Designing a minibinder against a SiaC family protein

The target is a SiaC family regulatory phosphoprotein domain-containing protein from Bacteroidota, possibly represented here by a single domain. Its binding site consists mostly of loops and mixes charged and aromatic side chains.

Target sequence: MENLYIKGTFKTPTLSFNFEKGELDISGRSLPEHSIEFYKEAMQWLDKYIENPKPETVVNVQLEYFNTSSSKVILDIFKKIELLHSKGNKVTVNWYYEEDDTDMQEQGETFAEIIKVPIKHIAVKEFDFVFV

Starting binder, a helical protein of 93 residues: SRAILRRAKEVFDELEEVAEERKRTGRLDSARLRRLIAQLEEVLDDPRLTHDRVRRALRRLFFKARDVLENGKPDMSRSVEKAKALIEEALRQ

Predicted complex (target, then binder):
């Protein structure tokens, strides 16, 4: 299946889903006006990926901020990853947060309480996103 | 400069008032919030703002305030409190 690449903007994240590597990257800022519509192609890609996944899947989430409507879609993405895990596939979620952003750290901890997949919490000094 | 940090603190005091009034009345003063978001953006764009930690906290609050204005749900109170603490620390130096 083809890779998914959606280039980020000031308000929308970069989505880079690599089938060959089993590597799913979400980075930047998630402030879409219509979150379900923005993420629709990613959700469709994930539905197809789940039917024939790689043995190991790594999800990297590097978000400076995500708005309220995005939080529900992010949870839905994690639910799809949880489905992979429940079927016996190896999955890891890497939740990145800036070291002085306690709100983002706490949100990652909240997801870890809800979702039954391995979540690593990774502090960084500062995200360095580039808009093109 | 200390002037830009004091201006930021004034914006935070008003944001706190908006958040508290919303908790008390259930009503968001959207016109006031929109003006405060514009003031936050001016502070963020000011080259005199050289403290990296303060700038990052201001940017997060700017995004949070916009989310409140557009979606009406999140509570700004903790974000404002954290940003004020960082500014007060920077002013002591």

All structures and binding effects described here come from computation, and none has been measured in a laboratory. Each variant is made from, and compared with, the current lead, which at first is the starting binder.

Problem: Binder R78, on helix 4, forms salt bridges with target D103 and E106. What does R78N do?

Solution: It ranks about the same and is not kept. Asparagine makes no lasting contact, which suggests that these salt bridges add little net benefit.

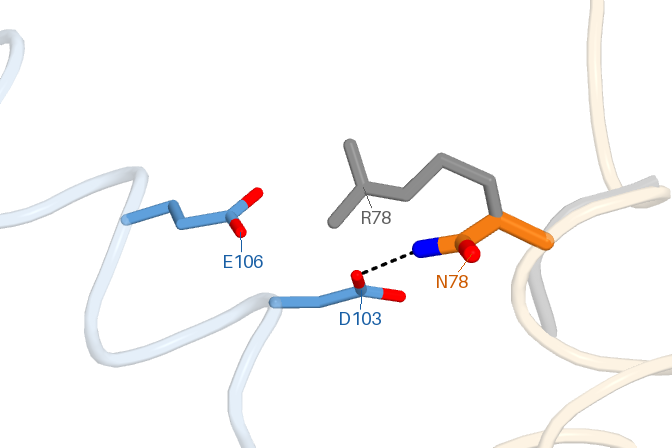
R78N beside target D103 and E106, with the old side chain gray, the new one orange and target residues blue. The close-ups each come from a single predicted structure, whose polar contacts are dashed; the text goes by what most predictions agree on, which may be fewer bonds.

Problem: K73, in a binder loop, rests against target T68. How does K73H fare?

Solution: The prediction is essentially unchanged, and K73 stays. Histidine only grazes T68, and binder D67 loses its hydrogen bond to the T68 backbone, so neither contact seems decisive.

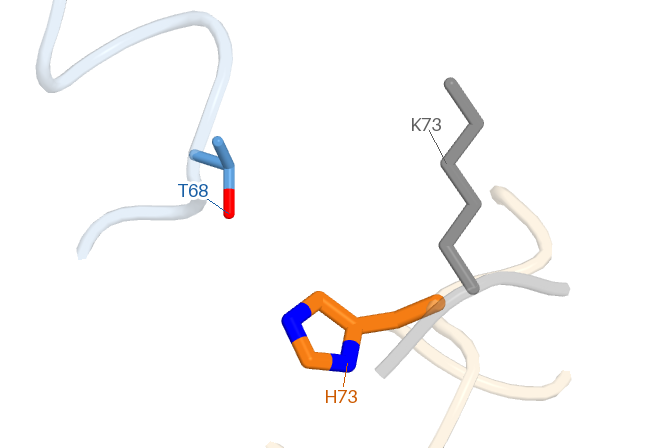
K73H near target T68, with the old binder overlaid on the new pose.

Problem: Binder R56, on helix 3, forms salt bridges with target D100 and E126 and lies against the latter. What follows from R56L?

Solution: The mutation is predicted to diminish binding and is dropped. Leucine still touches E126 but cannot pair with either acid, so the charge probably matters.

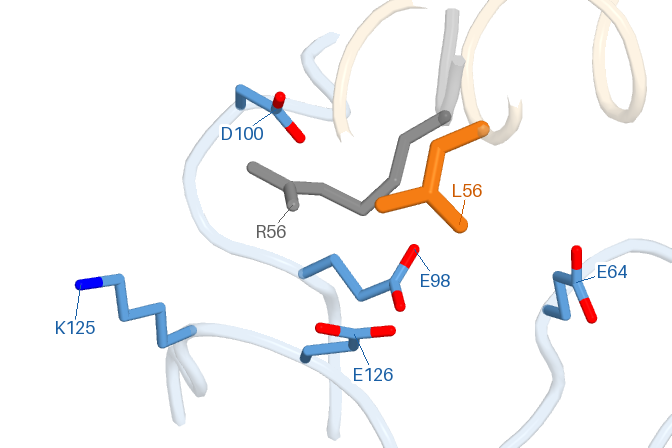
R56L among target E98, D100, K125 and E126.

Problem: Binder E41, on helix 2, has no stable contact with the target. Does E41R make a difference?

Solution: It comes out ahead in the prediction and becomes the current lead. R41 settles against target F131, as do binder L44 and R59. R59 also gains a hydrogen bond to the backbone of target F129, while binder K82 loses one to target T102. The long arginine likely helps gather the target's C-terminal tail onto the binder.

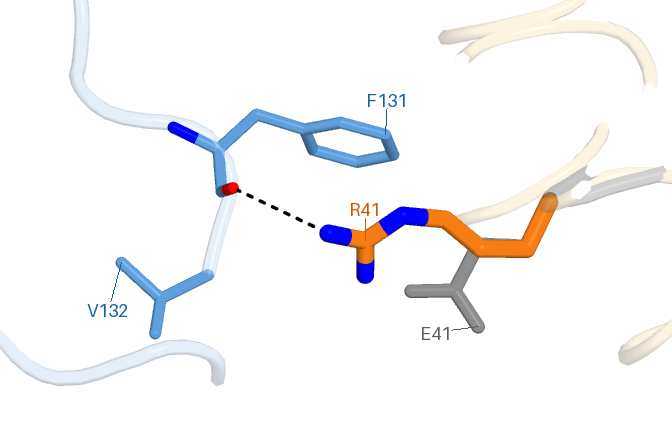
E41R near target F131 and V132, with the old binder overlaid on the new pose.

Problem: Binder F63, on helix 3, nestles among target F10, R29, E64, Y65 and F131. What happens with F63E?

Solution: The variant ranks far worse and is discarded. No reliable binding arrangement emerges, plausibly because a carboxylate is costly to bury and cannot replace the ring's packing.

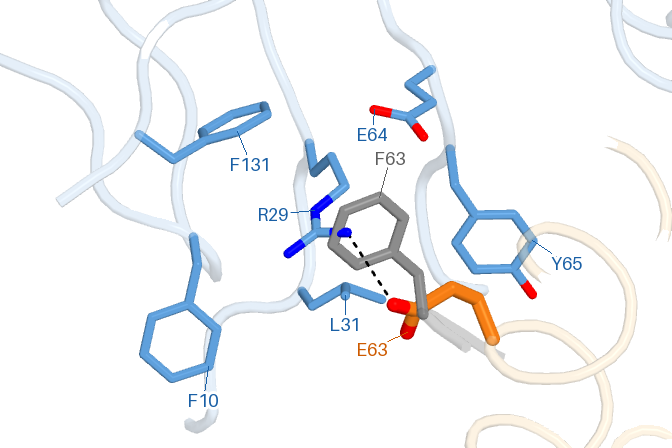
F63E with target F10, R29, L31, E64, Y65 and F131.

Problem: The neighboring binder residue, F62, touches target F10 and F131. What is the effect of F62M?

Solution: The modelled interface deteriorates, so F62 stays. Methionine finds no steady partner, and binder R41 and L44 lose F131. New contacts elsewhere, including a salt bridge from binder K64 to target D103, apparently do not compensate.

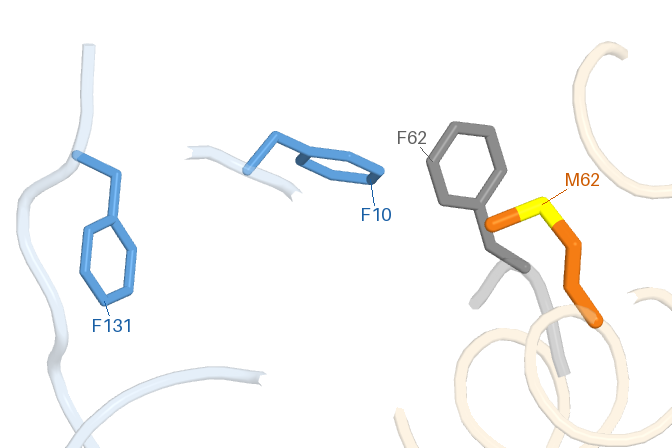
F62M beside target F10 and F131.

Problem: Binder R60, on helix 3, forms salt bridges with target E98, D100 and D101. How does R60H compare?

Solution: It is computed to be unfavorable and is set aside. Histidine hydrogen-bonds to E98 and still touches D101, but this shorter, mostly neutral side chain probably serves an acidic cluster less well.

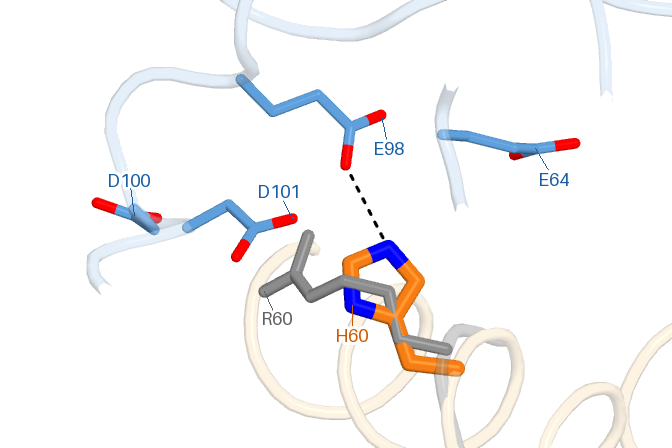
R60H among target E64, E98, D100 and D101.

Problem: F62V puts a branched side chain in place of the binder ring that meets target F10 and F131. What results?

Solution: The variant comes out behind in the prediction and is dropped. Valine makes no lasting contact, and binder R41, L44 and R59 lose contacts with the target's tail. Together with F62M, this suggests that holding the tail takes a broad ring as well as hydrophobicity.

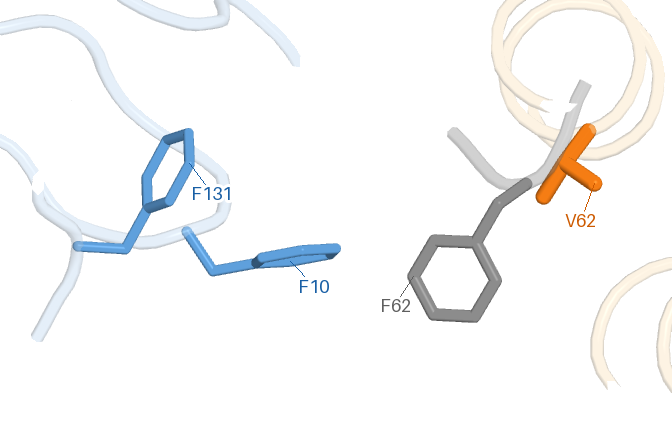
F62V beside target F10 and F131.

Problem: Binder R59, on helix 3, pairs with target E64, hydrogen-bonds to the F129 backbone and touches F131, while lying near the target's positive R29. What does R59E do?

Solution: It is predicted to diminish binding sharply, and R59 stays. Glutamate pairs with R29 but sits near the negative E64, the binder shifts, and its R41 and L44 lose F131. The new salt bridge seems a poor trade for arginine's several roles.

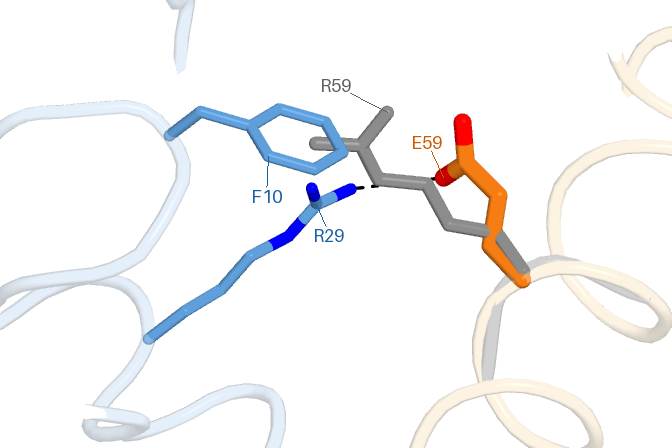
R59E near target F10 and R29, with the old binder overlaid on the new pose.

Problem: R56E reverses the binder charge that pairs with target D100 and E126. How does it rank?

Solution: It ranks far worse and is discarded. The binder docks differently, with E56 against target D103 and near E106. Repulsion from the original acidic partners may explain why this costs more than leucine does.

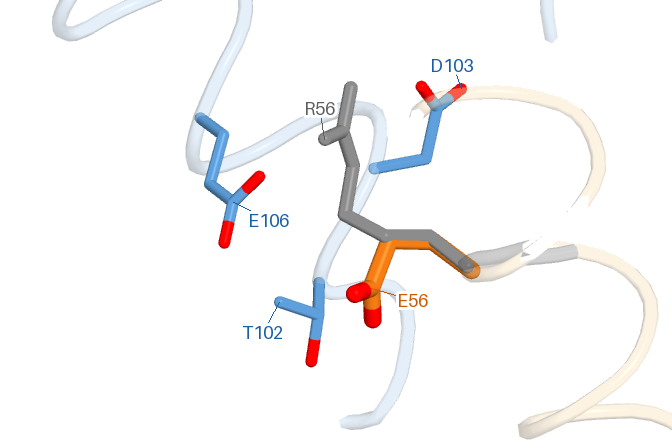
R56E near target T102, D103 and E106, with the old binder overlaid on the new pose.

Problem: R59M places a long, neutral side chain where the binder's arginine meets target E64, F129 and F131. What is the outcome?

Solution: The modelled interface deteriorates greatly, so the current lead stands. Methionine hardly reaches E64, and binder R41 and L44 lose F131. Length without arginine's charged tip appears insufficient.

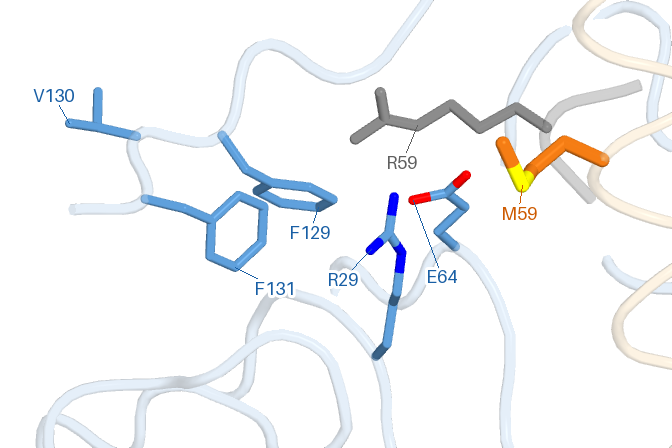
R59M with target R29, E64, F129, V130 and F131.

Problem: R56D substitutes a short acid for the binder arginine that bridges target D100 and E126. What happens?

Solution: It comes out far behind in the prediction and is rejected. The binder again sits differently, with D56 near target D103 and E106. The similar result for both acids points to charge as the cause.

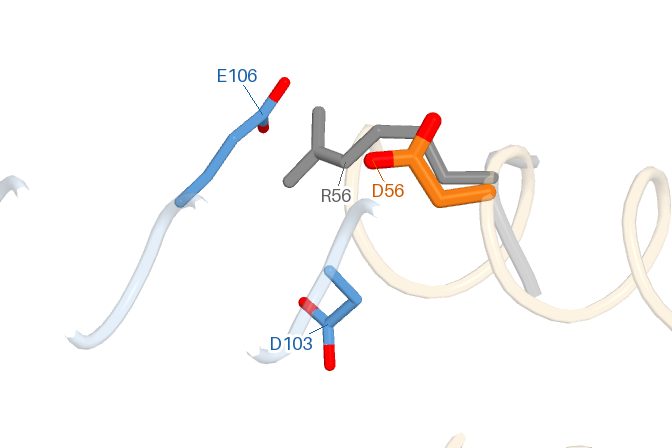
R56D near target D103 and E106, with the old binder overlaid on the new pose.

Problem: F63R exchanges the binder ring amid target F10, R29, E64, Y65 and F131 for a long, positive side chain. How does it fare?

Solution: It is computed to be highly unfavorable, and F63 stays. The binder takes another orientation, in which R63 merely brushes target D100. This partly aromatic pocket seems to suit neither charge.

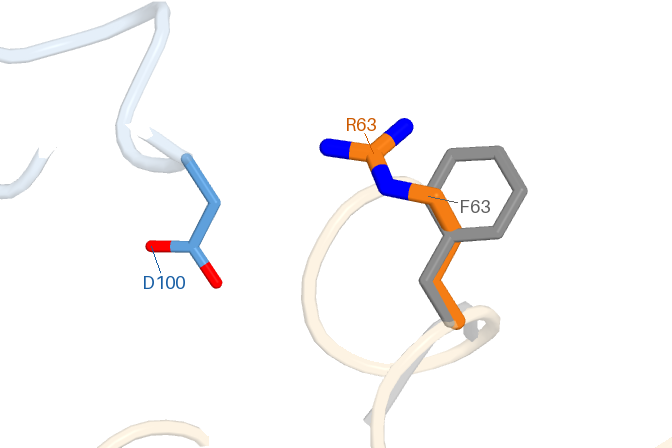
R63 from the F63R mutation near target D100, with the old binder overlaid on the new pose.

Problem: What does R59L do, with a branched hydrophobe replacing the binder's link to target E64, F129 and F131?

Solution: It ranks far worse and is not kept. Leucine only skims target R29 and E64, and binder R41 and L44 again lose F131. As with methionine, nonpolar bulk apparently cannot replace the polar bonds.

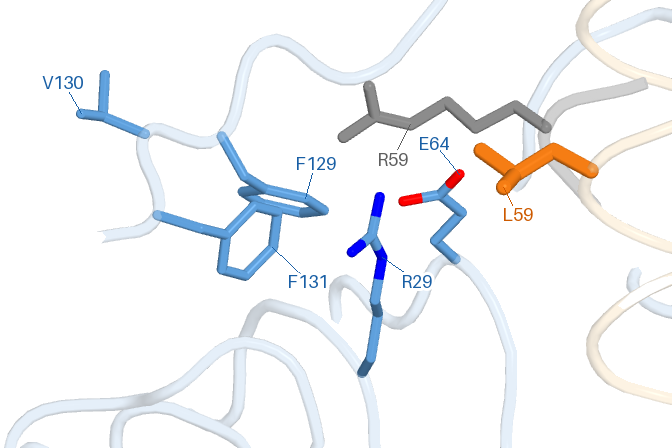
R59L with target R29, E64, F129, V130 and F131.

Problem: R59A trims that same link to target E64, F129 and F131 down to a methyl group. What follows?

Solution: The mutation is predicted to diminish binding severely and is dropped. The binder cannot be placed with confidence, so there are no new contacts to interpret. Losing arginine's interactions probably outweighs any relief of repulsion from target R29.

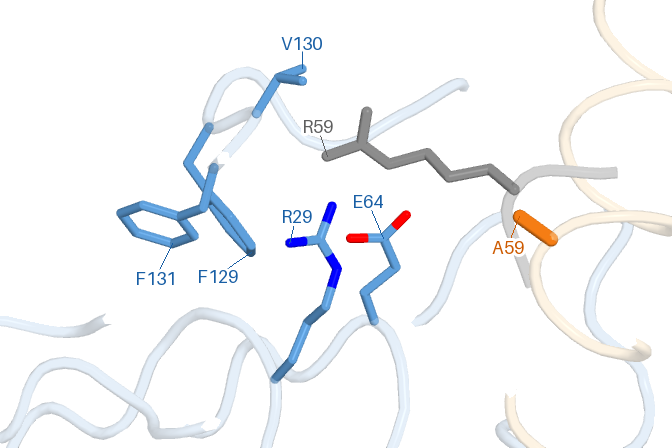
R59A with target R29, E64, F129, V130 and F131.

Problem: F63Y adds a hydroxyl to the binder ring that contacts target F10, R29, E64, Y65 and F131. How does it compare?

Solution: It comes out about level in the prediction and is not carried forward. Tyrosine preserves the packing and adds hydrogen bonds to R29 and E64, which may only repay the cost of removing water from its hydroxyl.

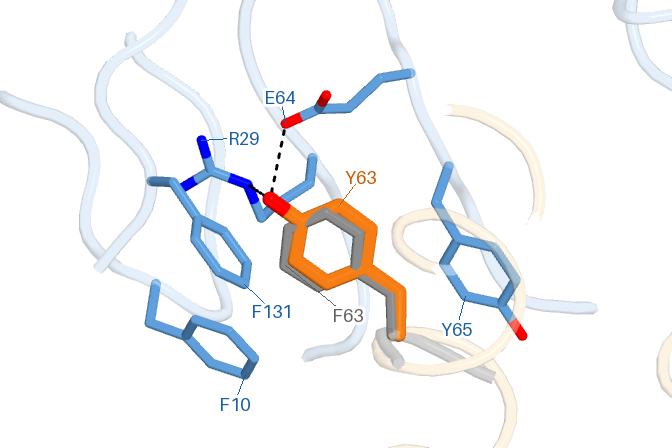
F63Y among target F10, R29, E64, Y65 and F131.

Problem: Binder F12, on helix 1, makes no persistent contact with the target. What is the effect of F12V?

Solution: The modelled interface improves, and this variant becomes the current lead. Valine has no steady target contact either, although binder R41 gains a hydrogen bond to the backbone of target V132, and binder K82 regains its bond to target T102. Both bonds also appear with F63Y, which ranks no better, so the contacts do not explain the gain.

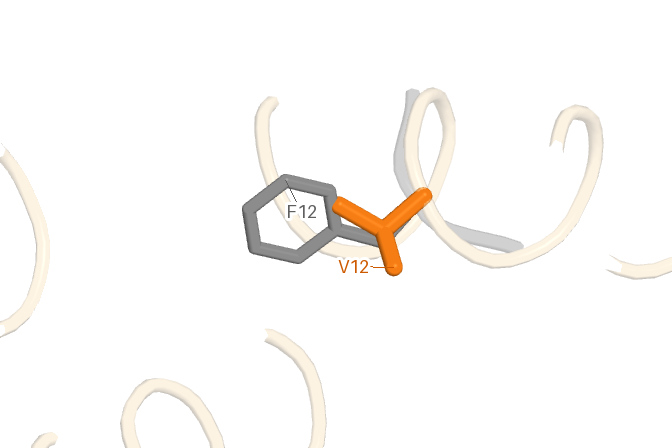
F12V, with no target residue close enough to be drawn.

The best design overall is E41R+F12V, which ranks far better than the start and has a confidently predicted interface.

Final sequence: SRAILRRAKEVVDELEEVAEERKRTGRLDSARLRRLIAQLREVLDDPRLTHDRVRRALRRLFFKARDVLENGKPDMSRSVEKAKALIEEALRQ

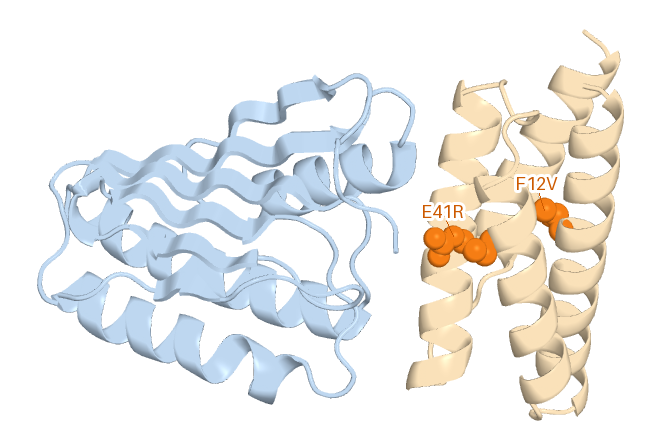
The final complex, with the target pale blue, the binder pale orange and the side chains changed by E41R+F12V as orange spheres.

The predictions favor an interface carried by binder helix 3, with arginines facing the target's acids: R56 for D100 and E126, R60 for E98, D100 and D101, and R59 for E64 and also the F129 backbone. They favor aromatic rings against target F10 and F131, with phenylalanine at binder position 62 and phenylalanine or tyrosine at 63. On helix 2, R41 and L44 extend the interface to the target's tail. Valine is preferred to phenylalanine at binder position 12 for unclear reasons, while 73 and 78 tolerate the mutations tried.

The binder changes the predictions most disfavor are an acid at 56, a charge at 63 and every tested replacement of R59. Leucine at 56, histidine at 60 and methionine or valine at 62 carry smaller but clear predicted costs.